Side-chain swaps in a minibinder against a YqcC family protein

The binder covered a surface of the target, a YqcC family protein, where helices and neighboring loops present mostly nonpolar side chains, along with an arginine and some glutamates. All structures and binding outcomes here were computed, and none has been tested by experiment.

Target sequence: MTTGRNHISMLLVDLRVEMERLDLWSEHYPSEEAMASVEPFAVDTMDLEQWLQFFFIARLQAILDAQAPLPASCEIAPYAEQRFQDRADTTNLIRIIQKIDAAVTESK

Starting 89-residue minibinder: SNFLEKIFELIIEYLEAVINKNGKEANRLQEKLYEAFTEQKDEEVLSSPDYQKLYDFFFSYMFPFPVSKEEAKKYLEEVKKMYEEYLSQ

A model of the two together, with the target as the first chain:
């Protein structure tokens, strides 16, 4: 349990670093309206990279900090593959997301 | 009026807000549920099987991701059944 959660924490750092390297990390916080989306990945109000930064990383870190149960599944990679299919420099970003999906699902 | 009844009712309201596409209310209720679960310290509550089921259900399926409308309909039926059983004790 603890080892798997530490691995997820390291992967969240890796995700942020790679997003920063790719210029996908923003200082502009989405509006309260955008953050209140009920659609998967907030597809109606923001881009996937905004959702990763302001929704996913923040909330998964809150789960880790609270030692709360991890979600039963995490399937971000298929959407990320579609989002970035025409951007060749995202291979490592996709790999990190695939590792997060696996680590969250396996650590349940 | 006790803590578990409040949690059952909040989860039902949350799922109804998702079904009705009321995103602001759904987000508010999801955050309220997160806080209620993470701030609870009463050992008698924490050791309750019904509390533990709701705690695990919430974090496994309702956080951090939004629940889809179809999932919300399914979970609402499950939670209402759990609530009826709880009240019959």
């Amino acid at each position: 349990m603890t080892t798997g959660r530490n691995h997820i924490s390291m992967l969240l750092v890796d995700l942020r670093v790679e997003m920063e390297r790719l210029d996908l990390w923003s200082e502009h916080y989405p509006s309260e309206e955008a953050m209140a989306s009920v659609e998967p990945f907030a597809v109606d109000t923001m881009d996937l990279e905004q959702w990763l930064q302001f929704f996913f990383i923040a909330r998964l870190q809150a789960i880790l900090d609270a030692q709360a149960p991890l979600p039963a599944s995490c399937e971000i990679a298929p959407y990320a593959e579609q989002r970035f299919q025409d951007r060749a420099d995202t291979t490592n970003l996709i790999r990190i997301i695939q590792k997060i999906d696996a680590a969250v699902t396996e650590s349940k | 009026s006790n803590f578990l009844e409040k949690i059952f009712e909040l989860i039902i309201e949350y799922l109804e807000a998702v079904i009705n596409k009321n995103g602001k209310e759904a987000n508010r209720l999801q955050e309220k549920l997160y806080e209620a679960f993470t701030e609870q310290k009463d050992e008698e509550v924490l050791s309750s099987p019904d509390y533990q089921k709701l705690y695990d259900f919430f974090f496994s399926y309702m956080f951090p991701f939004p629940v889809s409308k179809e999932e919300a309909k399914k979970y609402l039926e499950e939670v209402k059944k759990m609530y009826e059983e709880y009240l019959s004790q």

Each mutant was made from, and compared with, the best design so far, called the reference.

The first mutant changed Phe59 to Asp in binder helix 4, where the ring had rested on target Ala68 and Pro69. When this swap was introduced, predicted binding declined sharply. No reliable pose emerged, plausibly because a carboxylate is costly to bury against nonpolar residues.

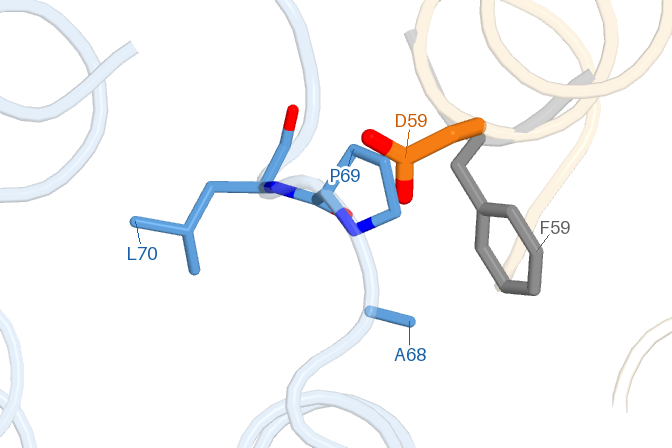
Phe59 to Asp, overlaid on the reference pose near target Ala68 and Pro69, with the old side chain gray, the new orange and target residues blue. The close-ups each come from a single predicted structure, whose polar contacts are dashed; the text follows the consensus of the predictions, so the two can differ.

Phe63 to Arg and Phe65 to Gln came together in the binder loop after helix 4. Phe63 had touched target Arg59 and Ile63, and Phe65 target Trp51, Phe56 and Pro71. Modelled binding was down against the reference. The binder could not be placed with confidence. An arginine beside target Arg59 may have been repelled, though the swaps were not separated.

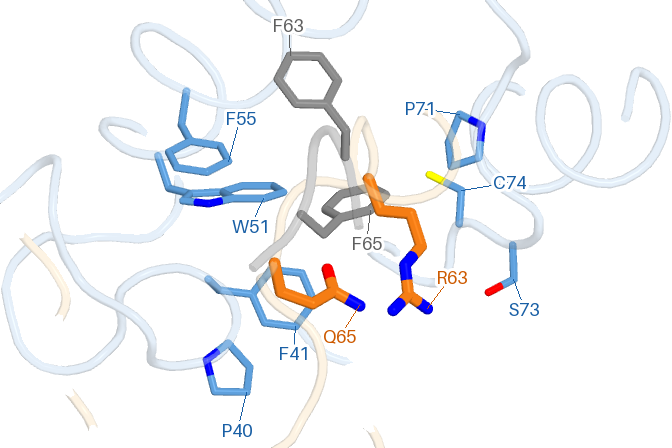
Phe63 to Arg and Phe65 to Gln, overlaid on the reference pose near target Trp51 and Pro71.

Lys24 to Asn, in binder helix 2, accompanied Phe59 to Ile. The lysine had grazed target Ala36, while the ring lay on target Ala68 and Pro69. What the pair did was reduce predicted binding. The pose was uncertain. Branched isoleucine may cover that patch less well than a flat ring, but either swap could have been responsible.

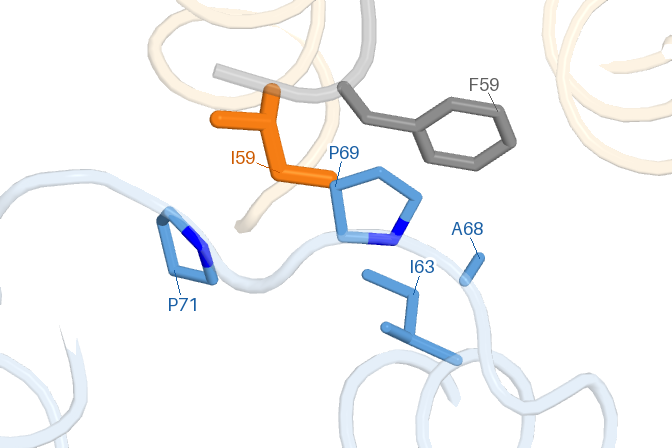
Phe59 to Ile, with target Ile63, Ala68 and Pro69.

Gly23 to Lys and Lys24 to Arg altered neighbors in binder helix 2. Both had brushed target Ala36, and the glycine also target Val38. For this mutant, computed binding strength shrank greatly. No dependable pose was found; perhaps a long side chain lacked room where glycine had been.

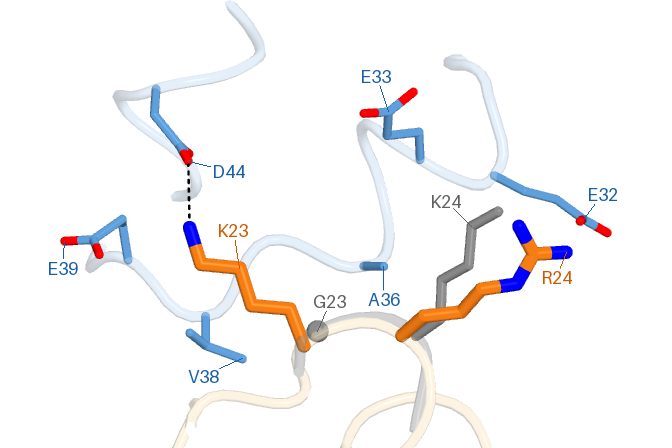
Gly23 to Lys and Lys24 to Arg, with target Glu32, Ala36 and Val38.

Ser60 to Gln was examined in binder helix 4, where the serine shared a backbone-to-backbone hydrogen bond with target Ala72. Predicted binding was enhanced, and this mutant became the reference. Glutamine kept the bond and lay against target Pro69 and Ala72, so its longer side chain probably covered more surface. Elsewhere, binder Asn27 moved its hydrogen bond from target Arg59 to the backbone of target Met35.

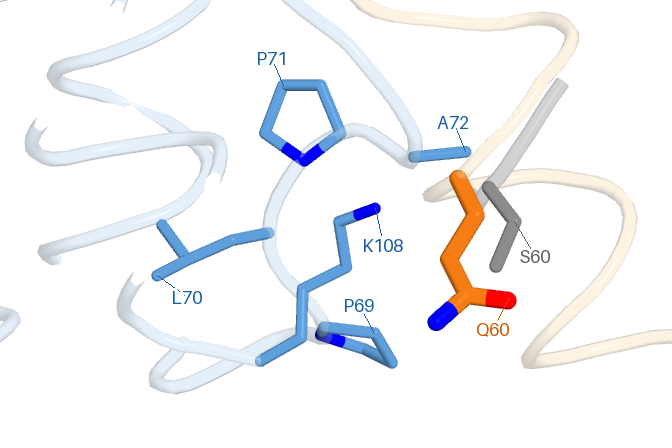
Ser60 to Gln, with target Pro69 and Ala72.

Phe63 to Asn replaced a binder loop residue that sat against target Arg59, Ala62 and Ile63 and hydrogen-bonded to that arginine through its backbone. The swap worsened modelled binding. Asparagine only skimmed target Ile63 and Pro71, and was likely too small and polar to substitute for the ring.

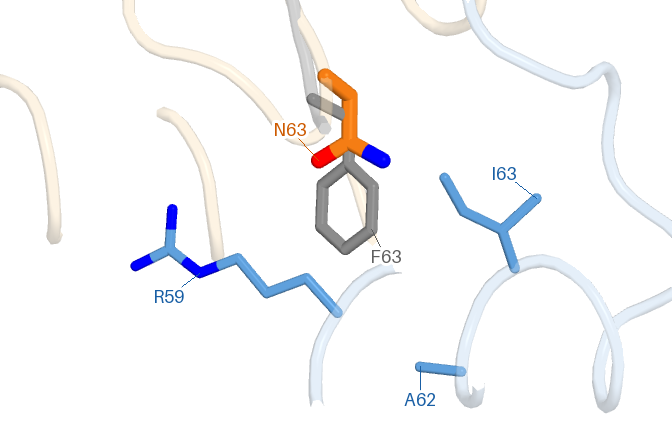
Phe63 to Asn, with target Arg59, Ala62 and Ile63.

Farther along the binder loop came Pro66 to Thr; the proline had only faint contact with target Glu39 and Trp51. When it was replaced, predicted binding improved, and the swap was kept. Threonine settled against target Val38, and binder Phe59 reached target Ile63, though some other packing was lost. Threonine's methyl group or freer backbone may have helped.

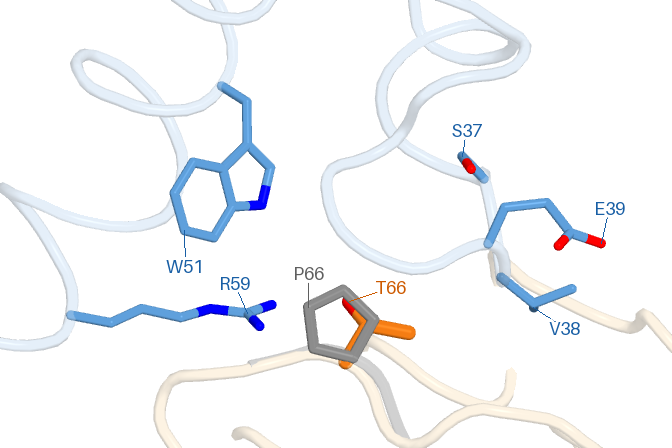
Pro66 to Thr, with target Val38, Glu39 and Trp51.

Gly23 to Val was paired with Phe63 to Trp. The binder's glycine had lightly touched target Ala36 and Val38, and its phenylalanine had leaned on target Arg59 and Ile63. Computed binding was far down against the reference. There was no trustworthy pose to inspect, but added bulk at either site could have crowded the interface.

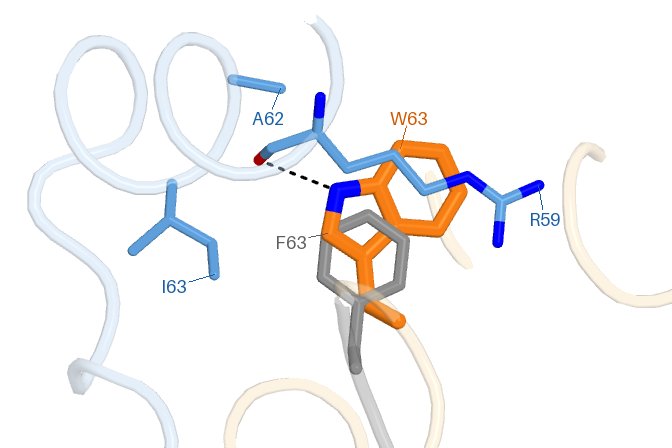
Phe63 to Trp, with target Arg59, Ala62 and Ile63.

Phe63 to Tyr changed the same ring, alongside Ser88 to Ala in binder helix 5, where serine made no lasting target contact. The effect was to boost predicted binding, and both swaps were carried forward. Tyrosine still met target Arg59 and Ile63, alanine made no lasting contact either, and binder Thr66 left target Val38. These contacts did not explain the gain.

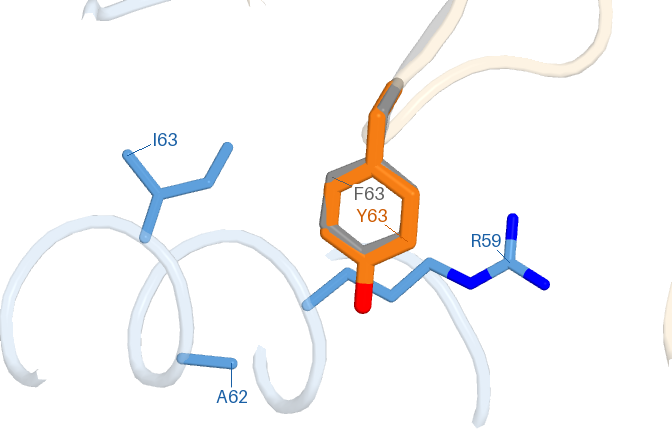
Phe63 to Tyr, with target Arg59, Ala62 and Ile63.

Asn27 to Leu, in binder helix 2, came with Phe59 to Tyr. The asparagine had grazed target Met35, Phe55 and Arg59; the ring had covered target Ile63, Ala68 and Pro69. For this mutant, expected binding strength shrank. Leucine met target Met35 and tyrosine kept the ring's partners, but binder Lys24 lost its salt bridge to target Glu32, and binder Tyr34 its hydrogen bond to the target Ala62 backbone. Either swap may have shifted helix 2.

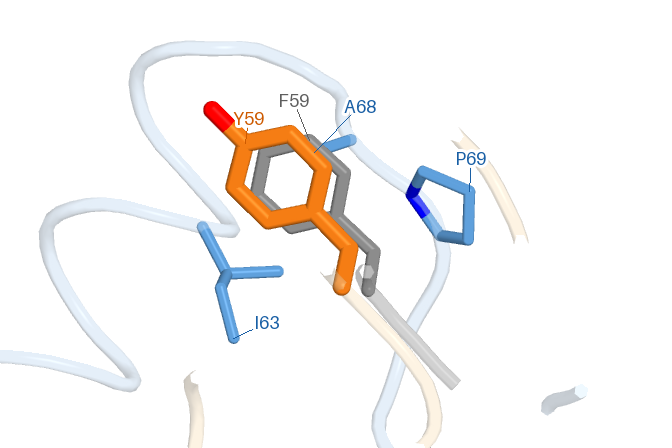
Phe59 to Tyr, with target Ile63, Ala68 and Pro69.

Tyr55 to Asp was examined in binder helix 4, where tyrosine lay against target Ala68 and Pro69. Predicted binding was essentially unaffected, and the reference stayed. Aspartate still touched target Pro69 while other contacts came and went, suggesting that this ring was dispensable.

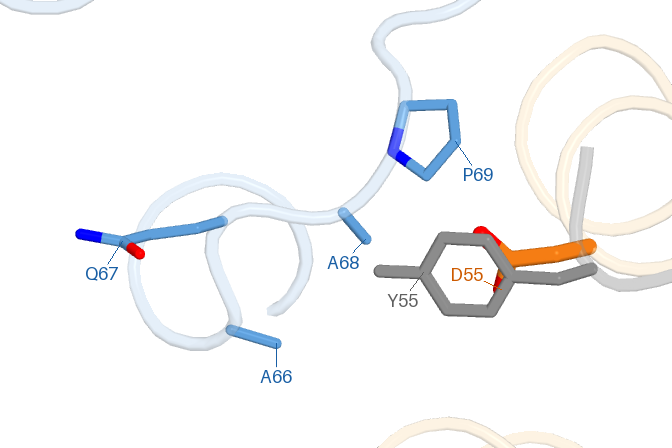
Tyr55 to Asp, with target Ala68 and Pro69.

Gln30 to Ile, in binder helix 2, and Pro64 to Lys, in the loop, changed residues that both hydrogen-bonded to target Arg59, the proline through its backbone. Proline also nestled against target Arg59, Ile63 and Pro71. The pair worsened modelled binding. Isoleucine could not form the bond; lysine kept its backbone bond but packed only against target Pro71. Either loss could have mattered.

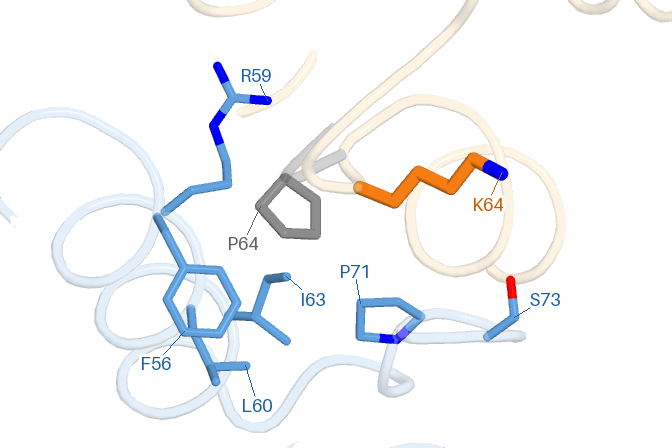
Pro64 to Lys, with target Arg59, Ile63 and Pro71.

Lys21 to Arg altered a residue in the loop before binder helix 2 that rested on target Val38. When it was introduced, predicted binding held steady, and the swap was not kept. Arginine made the same contact, presumably because both side chains offer a similar hydrocarbon stem.

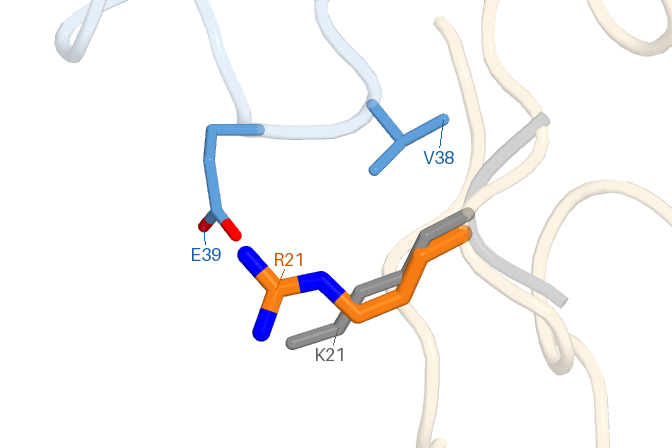
Lys21 to Arg, with target Val38 and Glu39.

Glu31 to Trp changed a residue of binder helix 2 that formed a salt bridge with target Arg59. Computed binding was down steeply against the reference. Tryptophan found no stable target contact, so the likely cost was a charge pair lost with nothing in its place.

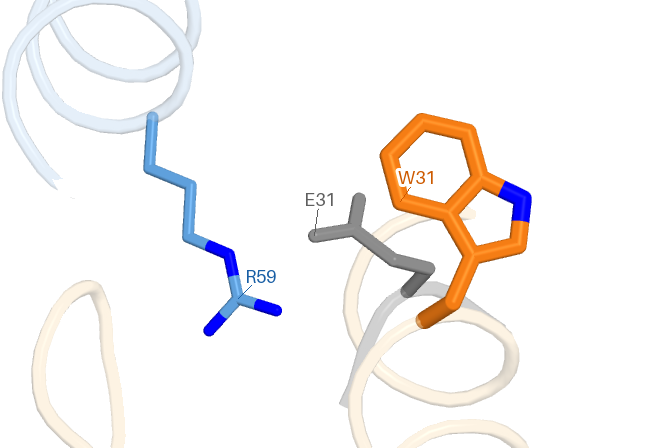
Glu31 to Trp, with target Arg59.

Lys24 to Arg was then made alone, with the binder's lysine now lying against target Glu32 in a salt bridge. The swap left predicted binding about as it was and was set aside. Arginine preserved the bridge. This pointed to Gly23 to Lys as the likelier cause of the earlier pair's decline, although the reference had since changed.

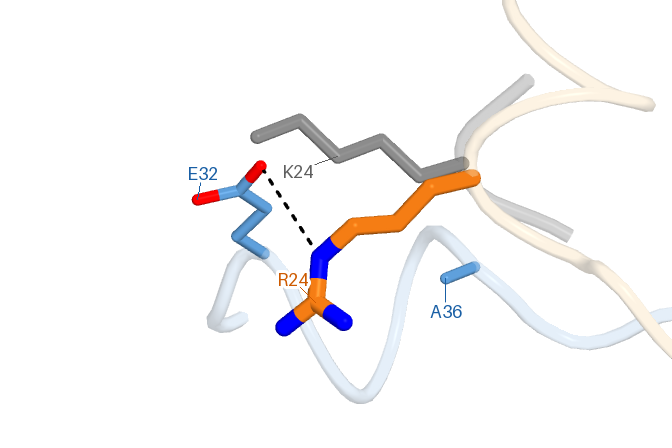
Lys24 to Arg, with target Glu32 and Ala36.

Asp56 to Tyr changed a residue in binder helix 4 that scarcely reached target Pro69. For this mutant, modelled binding strength persisted, and the reference stood. Tyrosine pressed against that proline, but binder Lys24 lost its salt bridge, perhaps offsetting the gain.

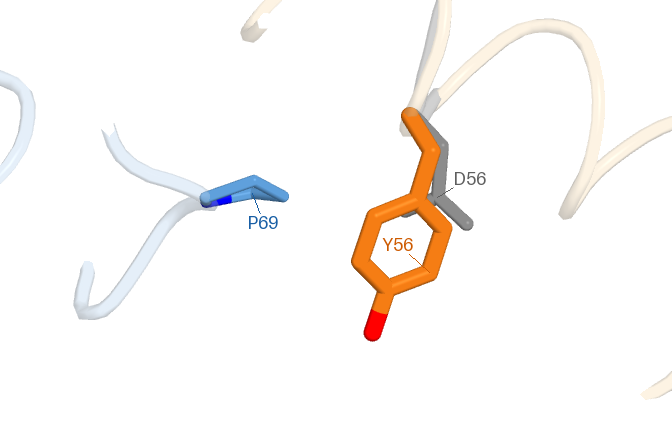
Asp56 to Tyr, with target Pro69.

Phe65 to Ser was examined in the binder loop, where the ring sat among target Trp51, Phe56, Pro71 and Cys74. Predicted binding was little affected, and phenylalanine was retained. Serine merely brushed target Trp51. New contacts from binder Gln60 and Tyr63 may have compensated, but others were lost, leaving the tolerance largely unexplained.

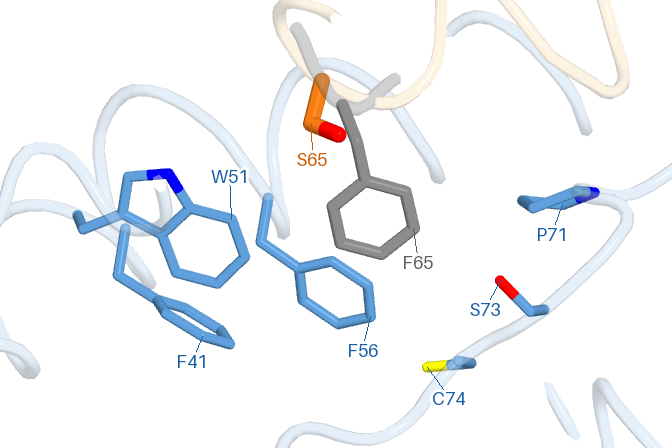
Phe65 to Ser, with target Trp51, Phe56, Pro71 and Cys74.

Pro64 to Val replaced the binder proline that touched target Arg59, Ile63 and Pro71 and made a backbone hydrogen bond to that arginine. The swap improved computed binding and entered the reference. Valine fitted against target Phe56, Arg59 and Pro71, and the backbone bond passed to binder Tyr63. Binder Phe65 also reached target Ile76, and binder Thr66 regained target Val38. A compact nonpolar residue without proline's constraint probably let the loop seat better.

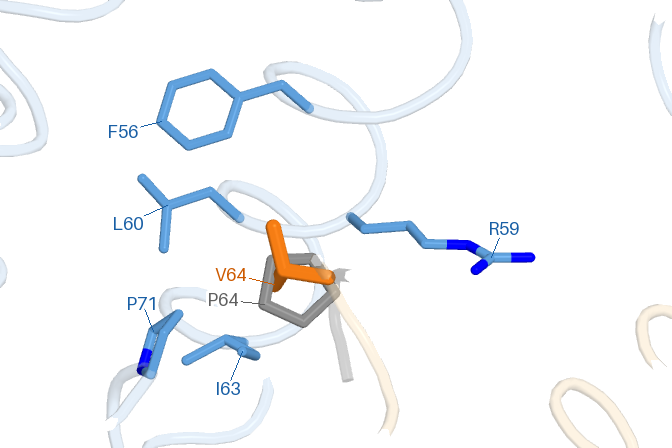
Pro64 to Val, with target Phe56, Arg59 and Pro71.

The best design carried Ser60 to Gln, Phe63 to Tyr, Pro64 to Val, Pro66 to Thr and Ser88 to Ala. It was predicted to bind far better than the start, with a confidently modelled interface.

Final sequence: SNFLEKIFELIIEYLEAVINKNGKEANRLQEKLYEAFTEQKDEEVLSSPDYQKLYDFFFQYMYVFTVSKEEAKKYLEEVKKMYEEYLAQ

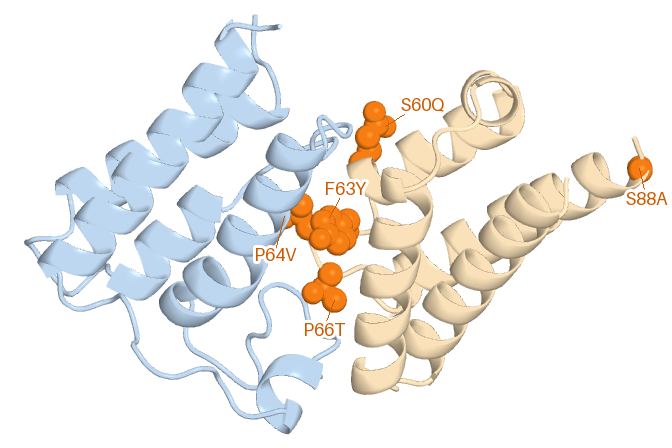
The final complex, with the target pale blue, the binder pale orange and side chains that differ from the start as orange spheres.

The predictions favored a binder whose helix 4 and following loop cover the target's nonpolar surface. On the binder, that meant phenylalanine at 59, glutamine at 60, a single aromatic ring at 63, compact valine at 64 and threonine at 66. They also favored polar partners for target Arg59 on helix 2, clearly Glu31 and possibly Gln30. Binder positions 21 and 24 accepted either lysine or arginine, and 55, 56 and 65 tolerated very different side chains.

The predictions disfavored aspartate at binder position 59, a small polar residue at 63 and tryptophan in place of Glu31. Paired swaps also argued, less certainly, against enlarging binder Gly23, or placing arginine or tryptophan at 63 or lysine at 64.